# Designing an antibody Fv against a KTSC domain

The target is a KTSC domain-containing protein from Comamonadaceae: MHYDKSLHRDHVKSEAVRSIGYDEREWVLQVRFNNGKLYNYFRVPPHEFHALRGAESIGAYLNREIKPYYEYEEAETEASGG

The starting Fv, numbered sequentially along each chain, is: VH: EVQLVESGGGLIQPGGSLRLSCVVSGFPYINSFSSWIRQAPGKGLEWVSVIGSGGGTNYADSVKGRFTISRDSSQNTLYLQMNSLRAEDTAVYYCARFSRDEGAWGQGTLVTVSS VL: DIQMTQSPSPLSASVGDRVTITCQASQDIGSYLNWYQQKPGKAPKLLIHDASKLQAGVPSRFSGSGSGTDFTFTISSLQPEDIATYYCQQRAPFTQTFGGGTKVEIK

Predicted complex (target, then binder):
């Protein structure tokens, strides 16, 4: 089942990641990468999102703590919306 | 329809090793968790191990350091390497594949650890 | 580790009775809880995913509710074919612990 919402995302300072957003009701982390791709990560608890947002390196945290463990799907790419 | 078939169970002495296999066929979800779950005779379900879609692993405390979950490069076969087996590891071992709205189980393979 | 406390442990009821089983999680798991039915000698069967969403082909007498830490599974009118053991399973975050199970028997 696809997650079709486009979330508000905050821009971040990262070599790999352009912006991140979070749906607190559904526990969905949405990440726009600098290559333009958009990904949804599922079942991400609020405390994990807060840890990601507060990480010294968001890209490193994502690679170490999110990508290996959480179910994900590539979302449809939206035009330049962050 | 996803189908899962476990193999590799059998009778082994305490301290021995076994490797379980689970072959997945049908339309497996590429962004799902693969798990081993066991059930001792007459007892409830006990989660053993999981491997996430990105390859991260986790284990129940009772098996950490002794069991290793892995999968082949095609992600069509799930493995459980069981070392230093104990009598309390005796159970039917199920492989299972979970996604958001689906959960598929194999029929199980029996592991008996006895002198 | 997320602990799942399931009750009642055994349950006896008559055909036609409303049956209620509860699970309590040791921490907030959102709605990420599944309910399974297991009959002797068989693999478990998923009945309800994400607390309340009924699997296709599962009779409407089965239902689930709850979020956070407290979850309820209900059989509105027990049928003879519903004799089984029922399990809850949490699926958040990166573990998959089960409740202890509830064996449902006919009086």
């Amino acid at each position: 089942m696809h997650y079709d919402k486009s979330l508000h995302r905050d821009h971040v300072k990262s070599e790999a990641v352009r912006s991140i957003g979070y749906d607190e009701r559904e526990w969905v982390l949405q990440v726009r990468f600098n290559n333009g791709k958009l990904y949804n990560y599922f079942r991400v608890p609020p405390h994990e999102f807060h840890a990601l947002r507060g990480a010294e390196s968001i890209g490193a945290y994502l690679n170490r703590e999110i990508k290996p463990y959480y179910e994900y799907e590539e979302a449809e790419t939206e035009a330049s919306g962050g | 329809e996803v189908q899962l078939v476990e193999s590799g169970g059998g009778l082994i002495q305490p301290g021995g090793s076994l490797r379980l296999s689970c072959v997945v066929s049908g339309f497996p979800y590429i962004n799902s968790f693969s798990s081993w779950i066991r059930q001792a005779p007459g007892k409830g379900l006990e989660w053993v191990s999981v491997i996430g879609s990105g390859g991260g692993t986790n284990y129940a405390d009772s098996v950490k350091g002794r069991f290793t979950i892995s999968r082949d490069s095609s992600q069509n076969t799930l493995y459980l390497q069981m070392n230093s087996l104990r009598a309390e590891d005796t159970a039917v071992y199920y492989c299972a594949r979970f996604s958001r709205d689906e959960g598929a189980w194999g029929q199980g393979t029996l592991v008996t650890v006895s002198s | 580790d997320i602990q799942m406390t399931q009750s009642p442990s055994p349950l006896s009821a008559s055909v036609g009775d409303r049956v209620t089983i509860t699970c309590q999680a040791s921490q907030d798991i959102g709605s990420y809880l599944n309910w399974y039915q297991q009959k002797p000698g068989k693999a478990p069967k998923l009945l309800i995913h994400d607390a309340s969403k009924l699997q296709a082909g599962v009779p409407s007498r089965f239902s689930g509710s709850g979020s956070g830490t407290d979850f309820t599974f209900t059989i509105s009118s027990l049928q003879p074919e519903d004799i089984a053991t029922y399990y809850c399973q949490q699926r958040a975050p990166f573990t998959q612990t089960f409740g202890g199970g509830t064996k449902v028997e006919i009086k």

Every structure and every effect on binding described here comes from computation, not experiment.

## 1. Heavy-chain S32→D and G55→R

Heavy-chain S32, in CDR-H1, grazes target E71, and G55, in CDR-H2, grazes target P68. What would you predict for complex formation after S32→D and G55→R?

It is predicted to be strongly disfavoured, and the starting design remains the current lead. The variant cannot be placed reliably on the target. Aspartate may repel E71, or arginine may crowd the loop, but we cannot separate the two.

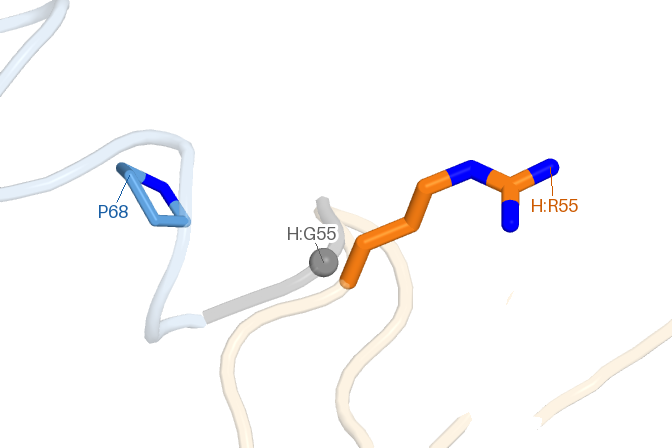
Heavy-chain G55→R near target P68, with the old side chain gray, the new one orange and target residues blue. Each close-up shows one of several predicted models, with close polar atoms joined by dashes; only those that persist from model to model count as bonds in the text.

## 2. Light-chain Y32→F and A92→L

Light-chain Y32, in CDR-L1, rests against target W27 and R43 and hydrogen-bonds to the backbone of target E26. A92, in CDR-L3, only brushes W27. Do Y32→F and A92→L weaken the interaction?

No, it is predicted to tighten greatly, and both changes enter the current lead. F32 gives up the hydrogen bond but keeps its other contacts, L92 reaches W27, and light-chain P93 trades target P45 for R43. Fuller nonpolar cover of the tryptophan probably helps, though neither change is tested alone.

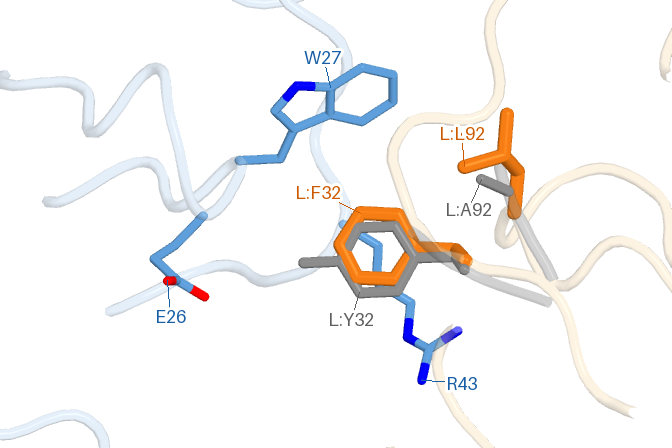
Light-chain Y32→F and A92→L with target E26, W27 and R43.

## 3. Heavy-chain S53→T and G56→F

In CDR-H2, heavy-chain S53 hydrogen-bonds to the backbone of target Y70, while G56 makes a backbone-to-backbone bond with target P68. Can you tell whether S53→T and G56→F affect binding?

They seem to: predicted binding weakens sharply, and both are dropped. F56 meets target Y69, but both hydrogen bonds vanish, as does one between heavy-chain G55 and P68. The added bulk may keep the backbones from pairing.

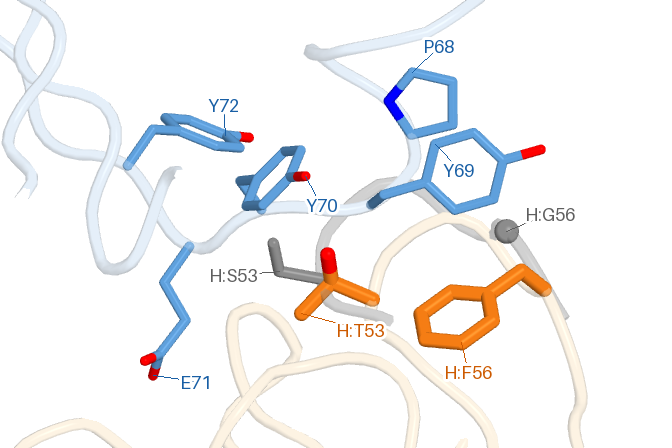
Heavy-chain S53→T and G56→F beside target P68 through Y72.

## 4. Light-chain G30→N

Light-chain G30, in CDR-L1, makes only glancing contact with target W27. Does G30→N strengthen or weaken the complex?

It strengthens the modelled complex and joins the current lead. N30 lies against W27 and hydrogen-bonds to the backbone of target R25, while heavy-chain R100 gains contact with target E71. A compact amide seems suited to a spot offering both a ring and an available backbone group.

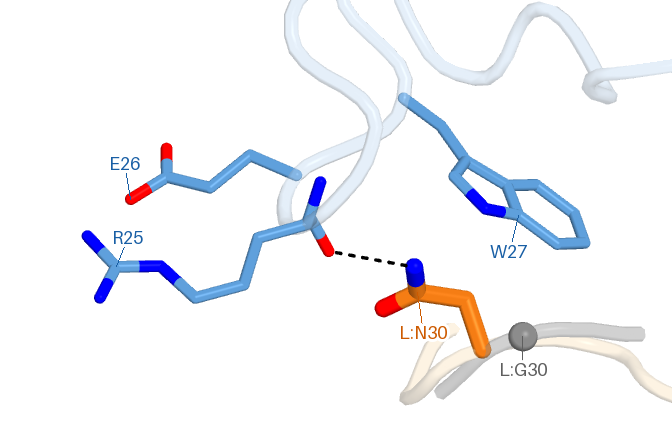
Light-chain G30→N with target R25, E26 and W27.

## 5. Light-chain N30→Y and P93→V

Light-chain N30 now engages target R25 and W27, and P93, in CDR-L3, sits against target R43 and Y70. Would N30→Y with P93→V hurt the binder's grip?

Yes, binding is predicted to weaken greatly, so N30 and P93 stay. No trustworthy bound arrangement emerges. Tyrosine may be too large, or CDR-L3 may need proline's rigidity.

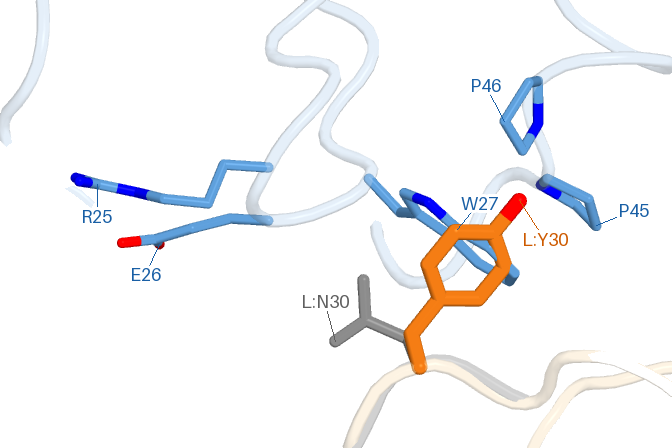
Light-chain N30→Y laid onto the earlier design's pose, with target R25, E26, W27, P45 and P46.

## 6. Heavy-chain Y29→S and G54→P

Heavy-chain Y29, in CDR-H1, skims target E71 and E73, and G54, in CDR-H2, pairs its backbone with that of target P68. How would complex formation fare with Y29→S and G54→P?

It is predicted to be disfavoured, and neither change is kept. S29 makes no lasting contact, P54 touches P68 without the hydrogen bond, and heavy-chain R100 stops leaning on target F42 and E71. Proline has no backbone NH to donate, which may explain part of the loss.

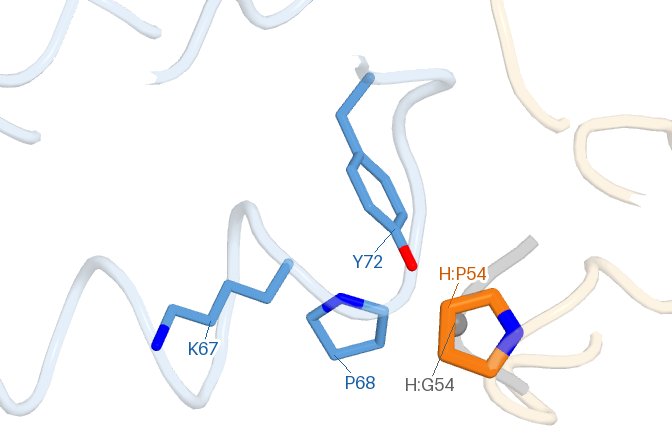
Heavy-chain G54→P with target K67, P68 and Y72.

## 7. Heavy-chain G56→M

We return to heavy-chain G56 and its backbone bond with target P68. Does G56→M alone weaken the interaction?

Yes, the predicted interaction weakens, so glycine stays. M56 lies against target P68 and Y69, but the bond disappears and heavy-chain F33 loses Y69. As with phenylalanine here, new side-chain contact apparently cannot replace the close approach that glycine allows.

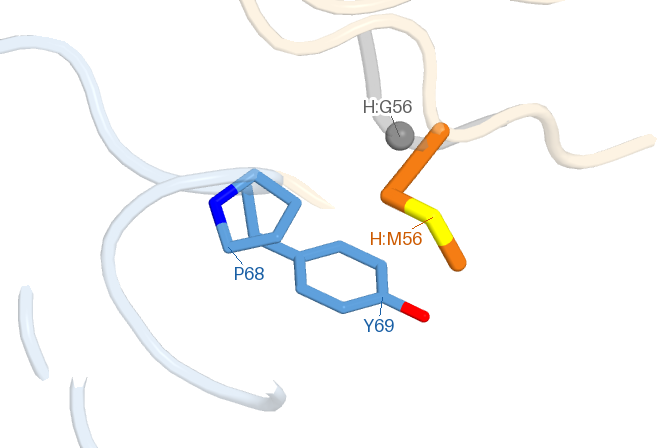
Heavy-chain G56→M with target P68 and Y69.

## 8. Light-chain R91→G

Light-chain R91, in CDR-L3, hydrogen-bonds through its backbone to target R43, while their positive charges sit close together. Would you say R91→G affects binding?

It doesn't appear to: predicted binding is about the same, and the current lead keeps R91. Glycine preserves the hydrogen bond and removes the like-charge pairing. Perhaps the arginine side chain contributes about as much as it costs.

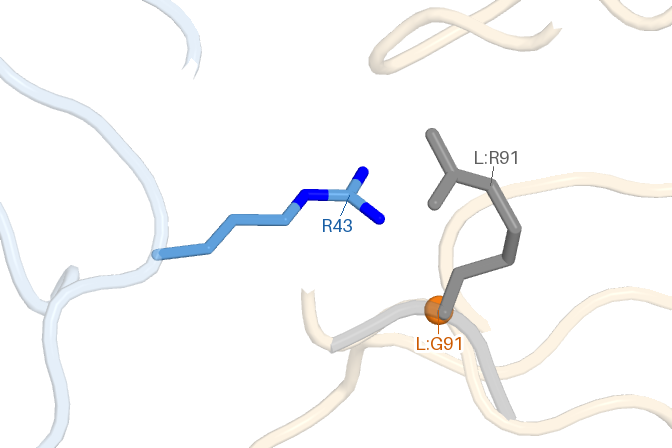
Light-chain R91→G beside target R43.

## 9. Heavy-chain S53→P and light-chain F94→P

Heavy-chain S53 bonds to the backbone of target Y70, and light-chain F94, in CDR-L3, rests on target Y69 and Y70. Do S53→P and F94→P strengthen or weaken the complex?

They are predicted to strengthen it, and both pass into the current lead. P53 trades the hydrogen bond for a fit against target Y70, E71 and Y72. P94 only grazes Y69, but light-chain L92 gains target R43. Either proline may steady a useful loop shape, so the credit goes to the pair.

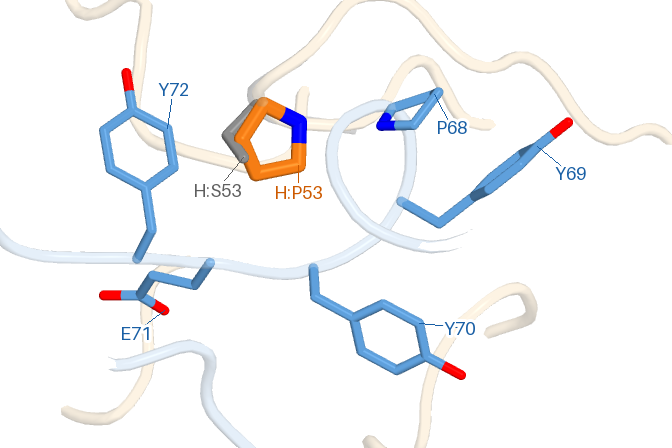
Heavy-chain S53→P beside target P68 through Y72.

## 10. Heavy-chain R100→E and light-chain P93→F

Heavy-chain R100, in CDR-H3, forms salt bridges with target E71 and E73 and also contacts target M1, F42 and R43. Light-chain P93 sits against R43 and target Y70. Would R100→E with P93→F hurt the grip?

Yes, predicted binding weakens, and both are set aside. E100 holds on to M1 and a backbone bond to E71, but loses the salt bridges, F42 and R43. F93 meets target Y69 instead, and light-chain R91 loses its bond to R43. A negative charge among glutamates is a likely cause, though F93 may share the blame.

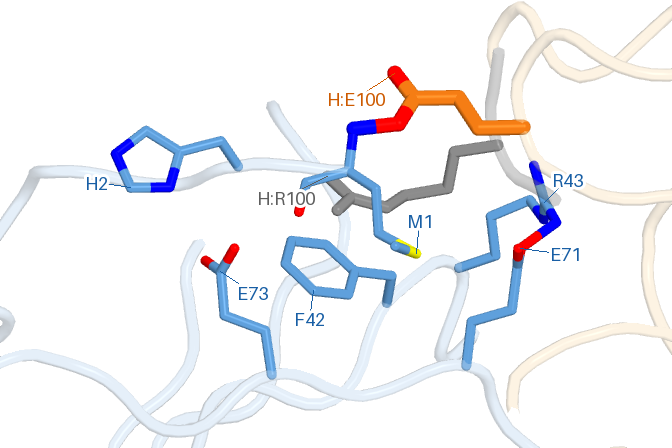
Heavy-chain R100→E with target M1, H2, F42, R43, E71 and E73.

## 11. Heavy-chain G52→L

Heavy-chain G52, in CDR-H2, lightly touches target P68. What do you expect G52→L to do to complex formation?

It is predicted to be disfavoured, so G52 remains. Leucine reaches target Y69, but heavy-chain F33 loses that residue, and heavy-chain N31 and P53 lose target Y72. The new side chain seems to displace its neighbours.

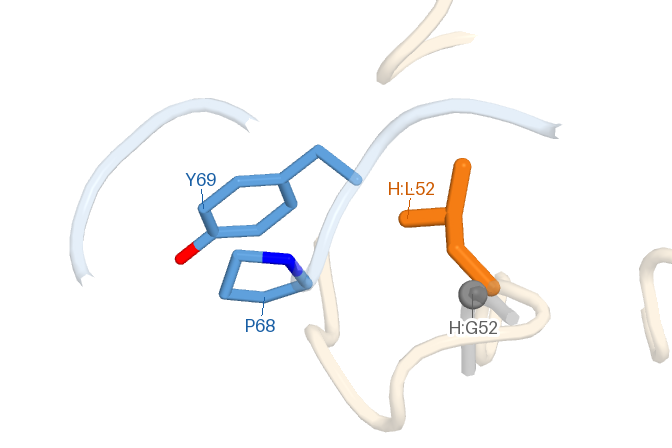
Heavy-chain G52→L with target P68 and Y69.

## 12. Heavy-chain G52→V and S99→R

Heavy-chain G52 still brushes target P68, and S99, in CDR-H3, brushes target E71. Do G52→V and S99→R weaken the interaction?

Yes, the modelled interaction weakens, and neither is adopted. Like leucine, V52 gains target Y69 while heavy-chain F33 loses it, again suggesting crowding. R99 only skims E71, while heavy-chain R100 loses its salt bridge there and its fit against target R43.

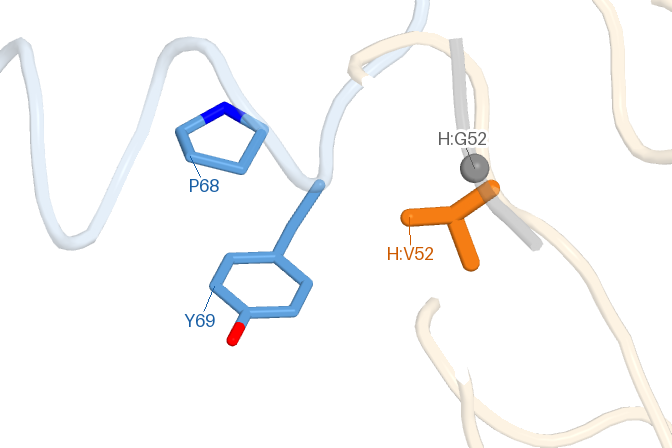
Heavy-chain G52→V with target P68 and Y69.

## 13. Heavy-chain I30→L

Heavy-chain I30, in CDR-H1, has marginal contact with target Y72. Can you tell whether I30→L affects binding?

It doesn't appear to in the prediction, and the current lead keeps I30. Leucine makes no stable contact, so this position probably contributes little.

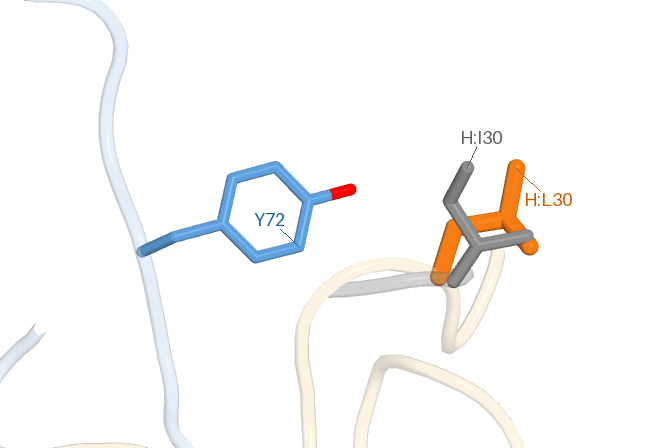
Heavy-chain I30→L near target Y72.

## 14. Heavy-chain S99→G and light-chain P94→D

Heavy-chain S99 grazes target E71, and light-chain P94 grazes target Y69. Do S99→G and P94→D strengthen or weaken the complex?

They weaken the predicted complex and are discarded. G99 skims target R43 and E71, D94 has no persistent contact, and heavy-chain R100 and light-chain L92 no longer press against R43. Either change could loosen a loop that positions those neighbours.

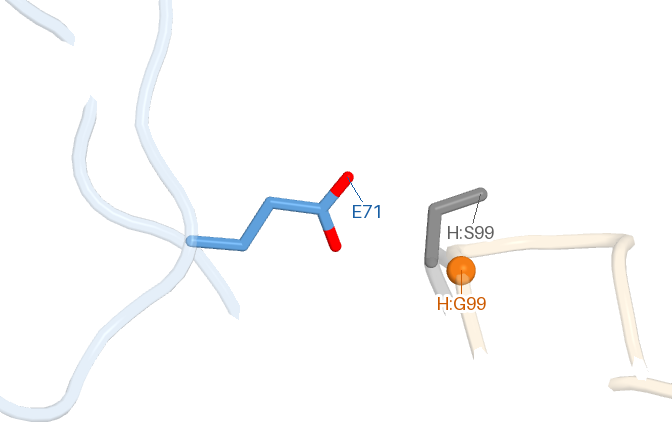
Heavy-chain S99→G near target E71.

## 15. Heavy-chain G56→L and light-chain R91→W

Heavy-chain G56 and light-chain R91 bond through their backbones to target P68 and R43, respectively. Would G56→L with R91→W hurt the grip?

Yes, binding is predicted to weaken greatly, and both are rejected. W91 keeps its bond and lies against R43. L56 touches target P68 and Y69, but it and heavy-chain G54 lack their former bonds to P68, and heavy-chain P53 loses target Y70 and E71. This echoes the other bulky replacements of G56, although tryptophan may contribute.

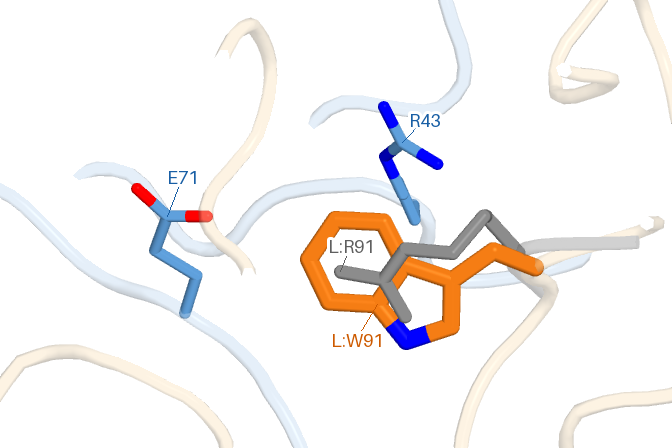
Light-chain R91→W with target R43 and E71.

## What this target wants

The best design is variant 9, predicted to bind far better than the start. It carries heavy-chain S53→P and light-chain G30→N, Y32→F, A92→L and F94→P: VH: EVQLVESGGGLIQPGGSLRLSCVVSGFPYINSFSSWIRQAPGKGLEWVSVIGPGGGTNYADSVKGRFTISRDSSQNTLYLQMNSLRAEDTAVYYCARFSRDEGAWGQGTLVTVSS VL: DIQMTQSPSPLSASVGDRVTITCQASQDINSFLNWYQQKPGKAPKLLIHDASKLQAGVPSRFSGSGSGTDFTFTISSLQPEDIATYYCQQRLPPTQTFGGGTKVEIK

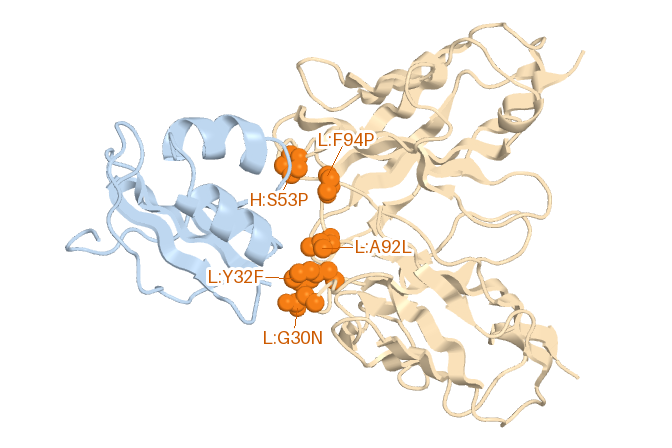
The final complex, with the target pale blue, the binder pale orange and changed side chains as orange spheres.

Around target W27 and R43, the predictions favour nonpolar light-chain F32 and L92, with the small amide of N30 reaching the backbone of target R25. Light-chain P93 fits against R43 and target Y70, and light-chain D50 offers R43 a salt bridge.

Along target P68 to Y72, they favour a compact CDR-H2: glycines at heavy-chain 52, 54 and 56, with P53, whose benefit appears alongside light-chain P94. This leaves room for backbone pairing with P68 and for heavy-chain F33 and N31 to reach target Y69 and Y72. Target E71 and E73 are best met by the positive charge of heavy-chain R100.

The predictions argue against bulk at heavy-chain 52 or 56 and, less directly, against acidic side chains near E71. A new contact is of little use if it displaces the ones around it.